# Substitutions in an antibody Fv against translation initiation factor IF-1

Target, translation initiation factor IF-1: METENTNINNTNNSQSSNQQSSQKAIRTEGRVLEALPNAFFKVLLDDKREIMGFLSGKMRLNKITILPGDKVTIEMSPYDKDKGRIVYRLK

Starting Fv, numbered sequentially along each chain: VH: QVQLVQSGAEVKKPGSSVKVSCKASGYTFTRYTINWVRQAPGQGLEYLGIIYPIVDVSNYNEKFKGRVTITADKSTSTAYMELSSLRSEDTAVYYCARRPALSTSKGKDEDVWGQGTMVTVSS VL: DVVMTQSPLSLPVTLGQPASISCRSSQSLLSFNGYTELYWFQQRPGQSPRRLIYQVSNRDSGVPDRFSGSGSGTDFTLKISRVEAEDVGVYYCMQHKKSLWTFGQGTKLEIK

The two are predicted to dock like this:
């Protein structure tokens, strides 16, 4: 299993995924379209945006498996339209 | 033994529609996407769009928005591409191609394309 | 949208000599997962396209090691160390960082 996060598009995101704007984070729902290398996921949100999802630290520690078709809860900064943190797997 | 087998060649008049089928076999249909690509005579490859059969979601190249519809029938493991309001410029070979929707190894799964379907649009 | 630009568009090569094809993208193809989503395809005369290289430099199964890919960010190269007769065809770069694919214009490789 490969899990790696390259921080090339955000100078304020030099650390792991949970350091940004979590106090202002918005929770939304979506469906997993693809599972990508390094435990990233292409997710179609209910508002029809396609974003890059990554597992929360808790889900990674618990070795939660996400598959195409799964419904997920995504935690997103209102200022970042391109990626979000998967915090729950539904159904 | 993985295959994508497309429907046969078609000759169409301008203003009509064409629907090309892509029958998948030898693998679990819902674990892969189906992508559609066309190639006009003597020209390069042009992408039309994708379907994710597991969730029945399609996405299209903006150039063809409003004219292309991509669907899938999971019970028959068959994807379809329908192009409406045909013009002579739509004369091309149309291909379907799969890609894994679940990757546990970088590019490990076999690259598979259909044989192509010639669509000729003429008066 | 991501624009893919290839050069040259026509590439006559003497048998046994090297060939090099350039591909440039209008934006970085590096994805958040650390992988660069640049792909190379070969289309022999009369055939469907065939993937040669995935994620910049990884050869597909059955692809001869005379084919190699390199590059990063927006600039990529496909090299054939010694061209053989069966290498005749058109070569395309393609991006898959966005959900919708974008192909380069194609480079026609011919034996002169």
């Amino acid at each position: 299993m490969e899990t790696e996060n390259t921080n090339i598009n955000n100078t304020n995101n030099s650390q792991s995924s949970n350091q940004q704007s979590s106090q202002k984070a918005i929770r939304t729902e979506g469906r997993v379209l693809e599972a990508l290398p390094n435990a990233f996921f292409k997710v179609l949100l209910d508002d029809k945006r396609e974003i890059m999802g990554f597992l929360s630290g808790k889900m990674r520690l618990n070795k939660i498996t996400i598959l195409p078709g799964d419904k997920v809860t995504i935690e997103m900064s209102p200022y970042d339209k391109d990626k979000g943190r998967i915090v729950y797997r539904l159904k | 033994q993985v295959q994508l087998v497309q429907s046969g060649a078609e000759v169409k008049k301008p203003g009509s529609s064409v629907k090309v089928s892509c029958k998948a076999s030898g693998y679990t249909f819902t674990r892969y996407t189906i992508n559609w690509v066309r190639q006009a005579p003597g020209q390069g490859l042009e992408y039309l769009g994708i379907i994710y059969p597991i969730v029945d979601v399609s996405n299209y190249n903006e150039k063809f928005k409003g004219r292309v519809t991509i669907t899938a029938d999971k019970s028959t493991s068959t994807a379809y591409m329908e192009l409406s309001s045909l013009r002579s410029e739509d004369t091309a070979v149309y291909y379907c191609a799969r890609r894994p929707a679940l990757s546990t190894s970088k590019g490990k799964d076999e690259d598979v394309w259909g044989q192509g379907t010639m669509v000729t649009v003429s008066s | 949208d991501v624009v893919m630009t290839q050069s040259p568009l026509s590439l006559p090569v003497t048998l046994g000599q090297p060939a090099s094809i350039s591909c440039r993208s209008s934006q970085s193809l590096l994805s958040f997962n650390g992988y660069t989503e640049l792909y190379w395809f070969q289309q022999r005369p009369g055939q469907s396209p065939r993937r040669l290289i995935y994620q910049v430099s990884n050869r597909d199964s059955g692809v001869p090691d005379r084919f190699s890919g390199s590059g990063s960010g927006t600039d990529f190269t496909l090299k054939i160390s010694r061209v053989e007769a069966e290498d005749v065809g058109v070569y395309y770069c393609m991006q898959h960082k966005k959900s919708l694919w974008t192909f380069g214009q194609g480079t026609k490789l011919e034996i002169k």

All structures and binding changes described here were predicted by a computational model rather than observed experimentally.

## VL S99E

S99E, in CDR-L3, gave a predicted loss relative to the starting design, which remained the baseline. VL Ser99 had formed a hydrogen bond to target Glu50, whereas the mutant could not be placed reliably on the target. Glutamate probably turned a compatible polar pairing into repulsion between carboxylates.

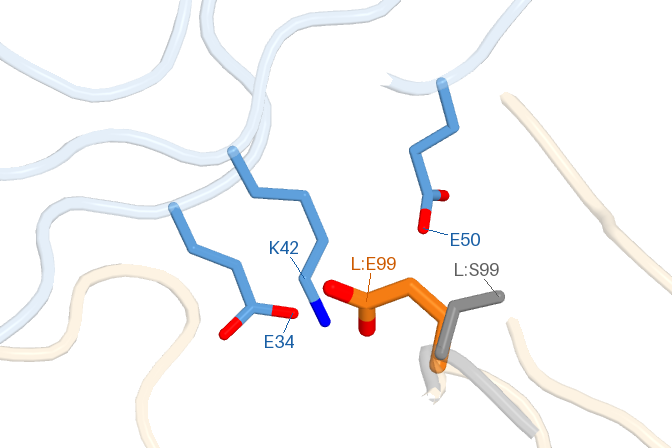
VL S99E near target Glu34, Lys42 and Glu50, with the old side chain in gray, the new one in orange and target residues in blue. Each close-up shows one of several predicted models, with close polar atoms joined by dashes; the text follows the consensus of the predictions, so the two can differ.

## VH Y52D

The modelled interface deteriorated sharply with Y52D in CDR-H2, and the substitution was dropped. VH Tyr52 had rested against target Leu33 and Glu34 and hydrogen-bonded to the latter. With aspartate, no dependable binding mode emerged. Removing the aromatic surface and introducing a negative charge near target Glu34 may both have contributed.

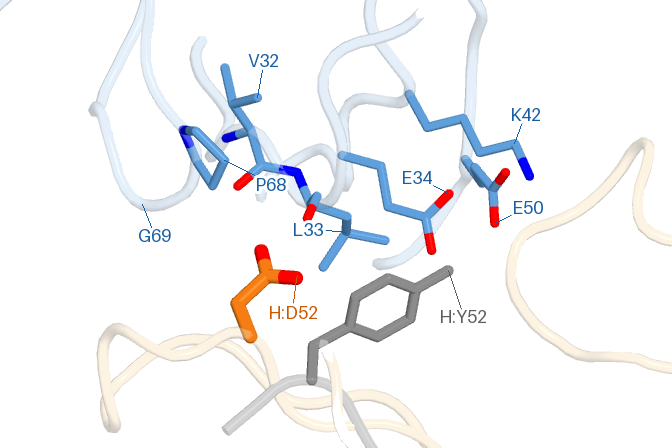
VH Y52D with target Val32, Leu33, Glu34, Lys42, Glu50, Pro68 and Gly69.

## VH A101V

A101V, in CDR-H3, produced a large predicted gain and became the baseline. VH Ala101 had shared a backbone hydrogen bond with target Ala35 and lain against target Pro68, while valine only grazed target Leu33. These contacts did not explain the gain. A β-branched side chain restricts backbone flexibility, so valine may have favored a better-fitting loop conformation.

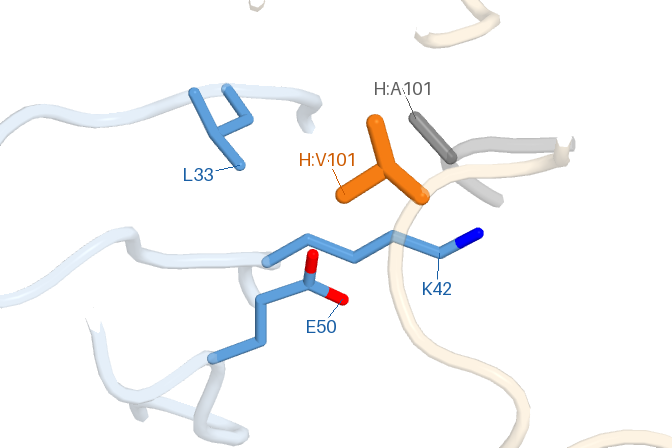
VH A101V with target Leu33, Lys42 and Glu50, the earlier binder superposed on the mutant's pose.

## VH R31T

The predicted effect of R31T in CDR-H1 was about neutral, and the baseline kept arginine. Neither residue made a persistent contact with the target, which suggested that charge and length at this position mattered little in this pose.

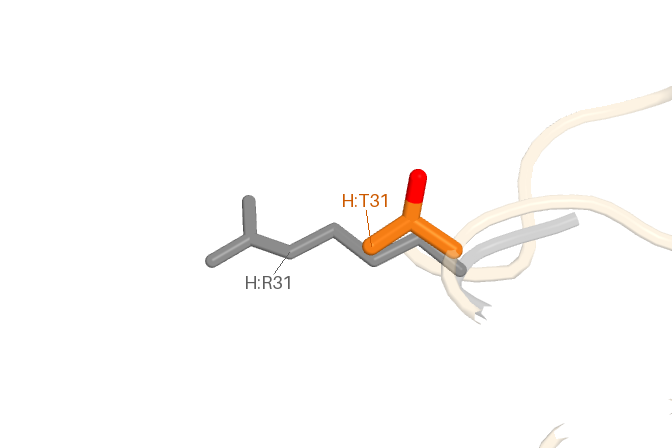
VH R31T, with no target residue near enough to be drawn.

## VH N59G

A large predicted loss followed N59G in CDR-H2, which was not retained. VH Asn59 had no stable target contact, and glycine only brushed target Lys48. The pose shifted, however: VH Leu102 met target Glu34, VL Phe32 met target Ile51, and VL Ser99 hydrogen-bonded to the backbone of target Lys48. The added contacts did not account for the loss. Asparagine may have supported a local structure that the more flexible glycine could not maintain.

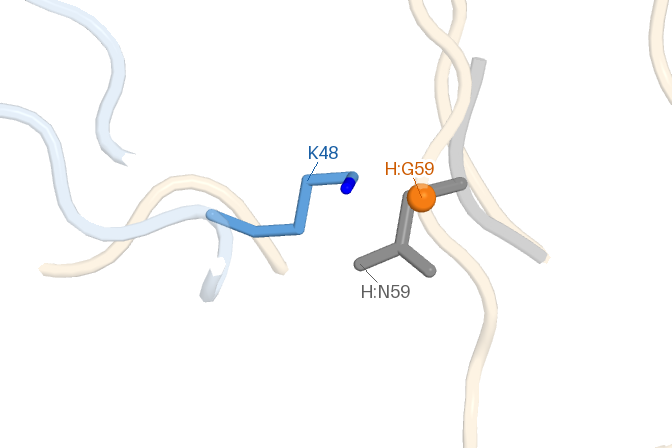
VH N59G beside target Lys48.

## VH V55K

V55K, also in CDR-H2, had a strongly negative predicted effect and was discarded. VH Val55 had contacted target Arg31 and Gly69, of which lysine kept only Gly69. VH Val57 exchanged target Leu44 for target Arg31, and the backbone of VL Lys97 gained a hydrogen bond to target Lys42. A likely cause of the loss was the replacement of a compact nonpolar group by a positive charge beside the target's arginine.

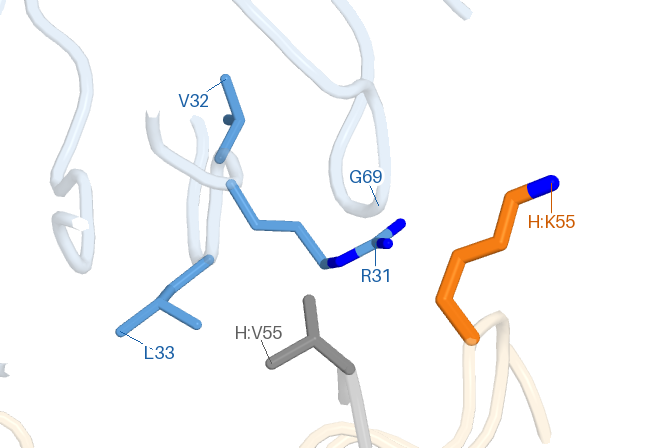
VH V55K with target Arg31, Val32, Leu33 and Gly69.

## VH V101R

With V101R in CDR-H3, the modelled interface deteriorated, so valine stayed. The light contact between VH Val101 and target Leu33 disappeared, and arginine found no lasting partner, although VH Leu102 reached target Pro37. The long, charged side chain apparently offered nothing to make up for the compact shape of valine.

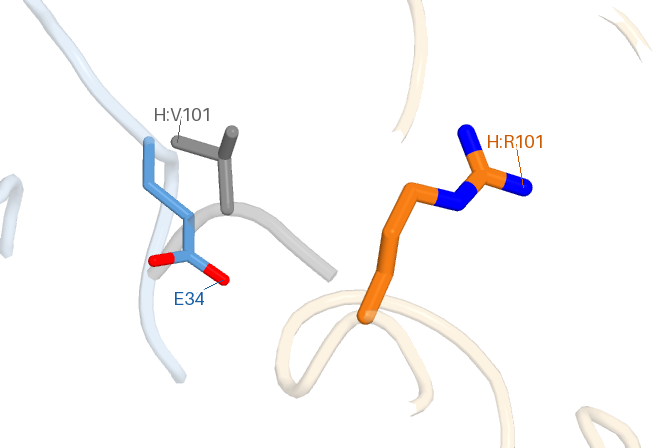
VH V101R with target Glu34, the earlier binder superposed on the mutant's pose.

## VH V101W

V101W gave a predicted loss and left the baseline unchanged. Where valine had grazed target Leu33, tryptophan lay against target Ile51, Met52 and Asp82 in a different pose. More extensive contact by one side chain was therefore no guarantee of a better complex. Taken with alanine and arginine, this suggested that the position favored a modestly sized, branched residue.

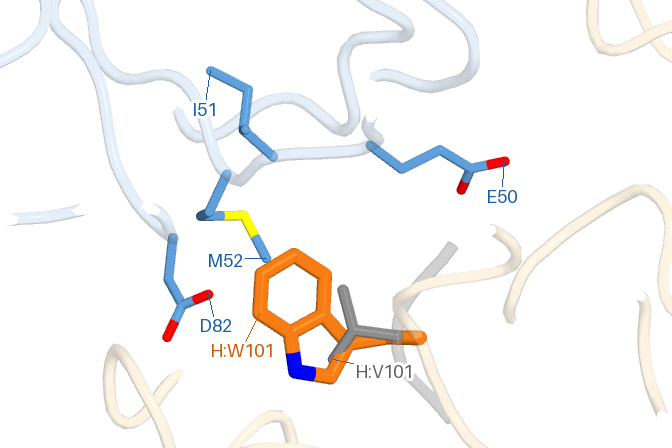
VH V101W with target Glu50, Ile51, Met52 and Asp82, the earlier binder superposed on the mutant's pose.

## VH Y52E

The predicted effect of Y52E in CDR-H2 was strongly negative, and tyrosine was kept. In the baseline, VH Tyr52 leaned on target Leu33, but the position of the mutant on the target was uncertain. Both acidic replacements had now caused large losses, consistent with a site that suited an aromatic ring and tolerated a carboxylate poorly at either length.

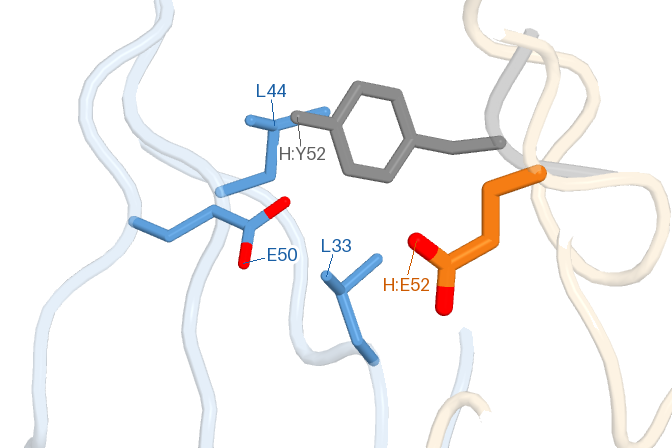
VH Y52E with target Leu33, Leu44 and Glu50.

## VH V55Q

V55Q in CDR-H2 brought no clear predicted gain or loss and was not carried forward. Valine had contacted target Arg31 and Gly69. Glutamine instead sat against target Leu33 and Gly69 and hydrogen-bonded to the backbone of target Val32, while VH Ser103 picked up target Pro37. Tolerance of this long, neutral residue suggested that charge had been the main problem with lysine.

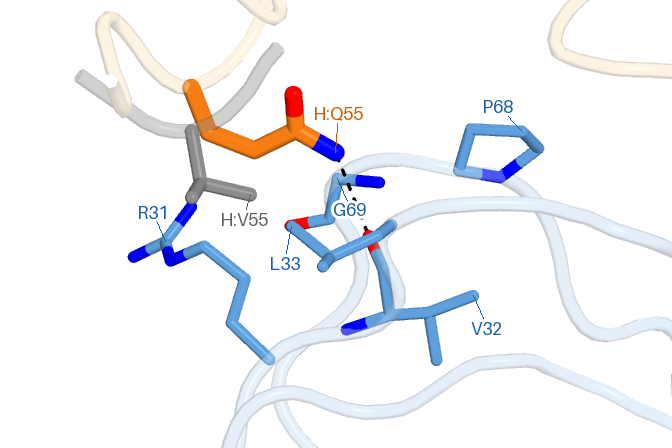
VH V55Q with target Arg31, Val32, Leu33, Pro68 and Gly69.

## VL K98Q

The modelled interface improved with K98Q in CDR-L3, making VH A101V + VL K98Q the baseline. VL Lys98 had no persistent target contact, and glutamine made only glancing contact with target Arg49 and Glu50. The pose shifted, so that the backbone of VH Ser58 hydrogen-bonded to target Lys48 and VH Leu102 settled against target Glu34 and Leu36. Removing a positive charge near target Lys48 and Arg49 may have eased repulsion and allowed this arrangement, with much of the benefit arising in VH.

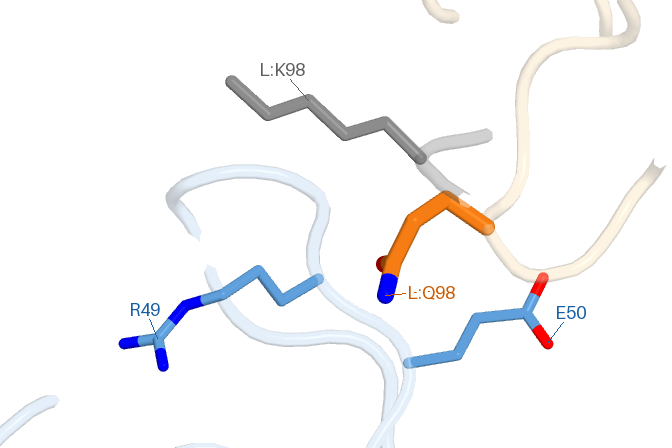
VL K98Q beside target Arg49 and Glu50.

## VH V55Q in the A101V + K98Q background

On the new baseline, V55Q had a negative predicted effect, and valine was retained. Glutamine preserved the contacts of valine with target Arg31, Leu33 and Gly69 and again bonded to the backbone of target Val32, but the pose moved. VH Tyr52 lost its contact with target Leu44 and its hydrogen bond to target Glu50, instead touching and hydrogen-bonding to target Glu34. VH Val57 gained target Leu33, and a salt bridge that VH Arg31 made with target Glu34 in this baseline was broken. The previously neutral substitution had probably become costly because it disturbed interactions on which the new pose relied.

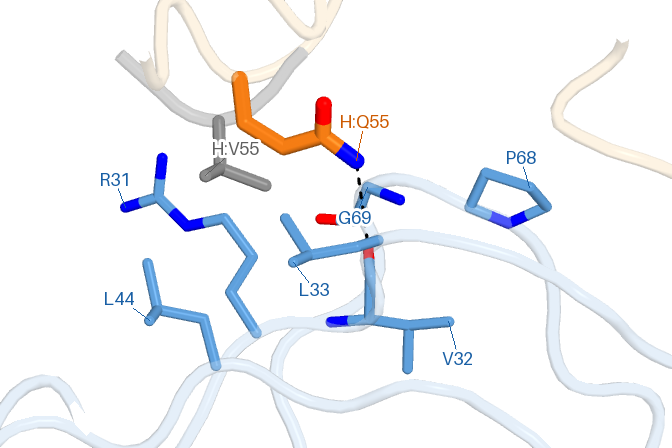
VH V55Q with target Arg31, Val32, Leu33, Leu44, Pro68 and Gly69.

## VH I54L

I54L in CDR-H2 caused a large predicted loss and was set aside. VH Ile54 had fitted against target Leu33 and Pro68, whereas leucine scarcely reached Pro68. The salt bridge from VH Arg31 to target Glu34 was lost, as was the packing of VH Tyr52 against target Leu44 and Glu50. New contacts of VH Val55 with target Pro68, VH Val57 with target Arg31 and VL Ser99 with target Glu50 did not compensate. Because the two residues are isomers of similar hydrophobicity, the result pointed to side-chain branching as the deciding feature.

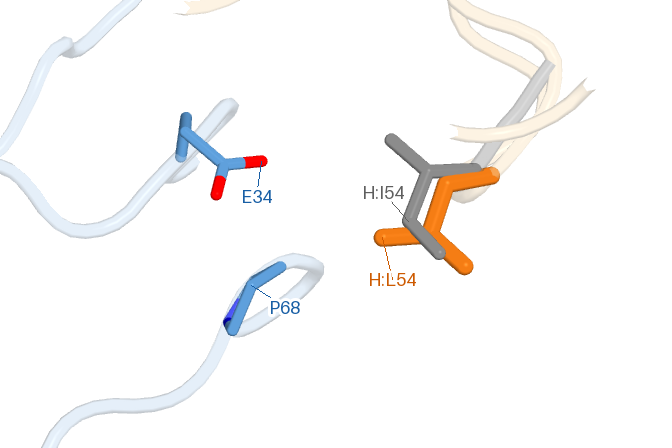
VH I54L with target Glu34 and Pro68, the earlier binder superposed on the mutant's pose.

## VL F32L

The modelled interface deteriorated with F32L in CDR-L1, so phenylalanine remained. VL Phe32 had spanned target Lys42, Ile51, Met52 and Asp82. Leucine contacted only Asp82, to which it added a hydrogen bond through its backbone. The broad ring presumably covered this partly nonpolar patch in a way that the smaller aliphatic side chain could not.

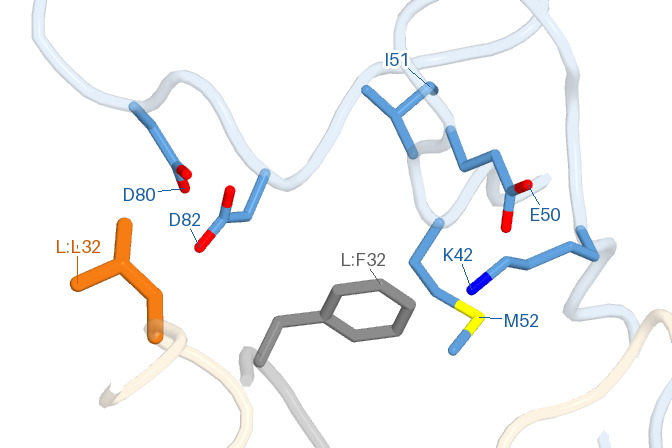
VL F32L with target Lys42, Glu50, Ile51, Met52, Asp80 and Asp82.

## VH L102Y

L102Y in CDR-H3 was roughly neutral in its predicted effect and was not adopted. Leucine had contacted target Glu34, Leu36 and Lys42, while tyrosine kept Leu36 and extended to target Met52. VH Val101 gained target Glu34 and VL Ser99 gained target Glu50, but VL Phe32 lost target Ile51. These exchanges appeared to balance, suggesting room for either bulky side chain.

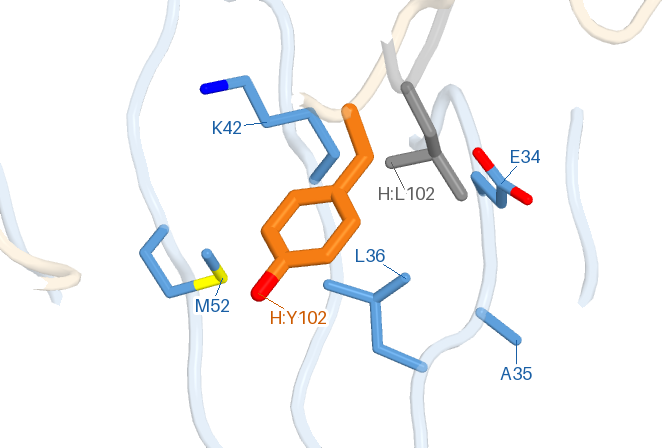
VH L102Y with target Glu34, Ala35, Leu36, Lys42 and Met52.

## VH N59Q

N59Q in CDR-H2 led to a large predicted loss, and the baseline stood. Both asparagine and glutamine lay against target Lys48. In the mutant, however, that lysine lost its contact with VH Val57 and its hydrogen bond to the VH Ser58 backbone, and VH Leu102 lost target Lys42. The extra methylene may have displaced these neighbors. Together with the glycine mutant, this suggested that the position needed the particular size and geometry of asparagine.

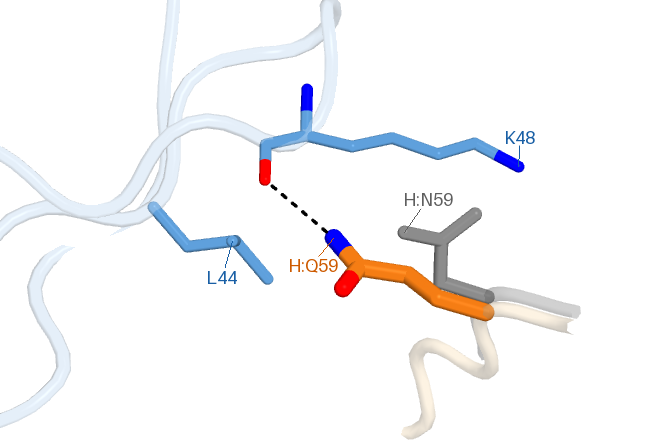
VH N59Q with target Leu44 and Lys48.

## VH A101V + VL K98Q

The best design overall carried VH A101V + VL K98Q. It showed a large predicted gain over the starting Fv, and its interface was modelled with confidence.

Final sequence: VH: QVQLVQSGAEVKKPGSSVKVSCKASGYTFTRYTINWVRQAPGQGLEYLGIIYPIVDVSNYNEKFKGRVTITADKSTSTAYMELSSLRSEDTAVYYCARRPVLSTSKGKDEDVWGQGTMVTVSS VL: DVVMTQSPLSLPVTLGQPASISCRSSQSLLSFNGYTELYWFQQRPGQSPRRLIYQVSNRDSGVPDRFSGSGSGTDFTLKISRVEAEDVGVYYCMQHKQSLWTFGQGTKLEIK

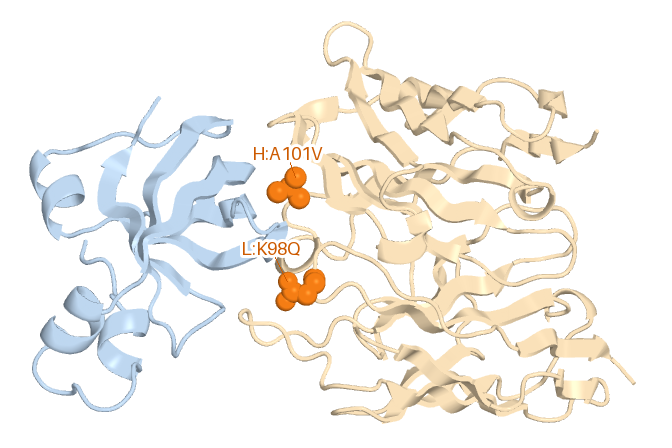
The whole final complex, with the target in pale blue, the binder in pale orange and the side chains of VH Val101 and VL Gln98 as orange spheres.

## What the predictions favored

CDR-H2 carried much of the final interface. VH Ile54 and Val55 covered the target patch around Leu33, Pro68 and Gly69, while VH Tyr52 contacted target Leu33 and Leu44 and hydrogen-bonded to target Glu50. VH Val57, Ser58 and Asn59 held target Lys48. The predictions favored tyrosine at VH 52, β-branched nonpolar residues at VH 54 and 55, and asparagine at VH 59.

Elsewhere, they favored valine at VH 101, an aromatic ring at VL 32 and neutral glutamine over lysine at VL 98, with either leucine or tyrosine acceptable at VH 102. Salt bridges joined VH Arg31 to target Glu34 and VH Arg99 to target Glu50, although VH Arg99 also lay near the like charge of target Lys42. Neither arginine was substituted in the final pose, so their contributions remained uncertain.

The changes to avoid, according to the predictions, were acidic residues at VH 52 or VL 99, lysine at VH 55, and large residues such as arginine or tryptophan at VH 101. Even conservative substitutions at VH 54 and 59 were costly, and an added hydrogen bond at VH 55 or VL 32 brought no predicted gain. The target appeared to favor closely fitting nonpolar and aromatic side chains that left the surrounding polar contacts in place.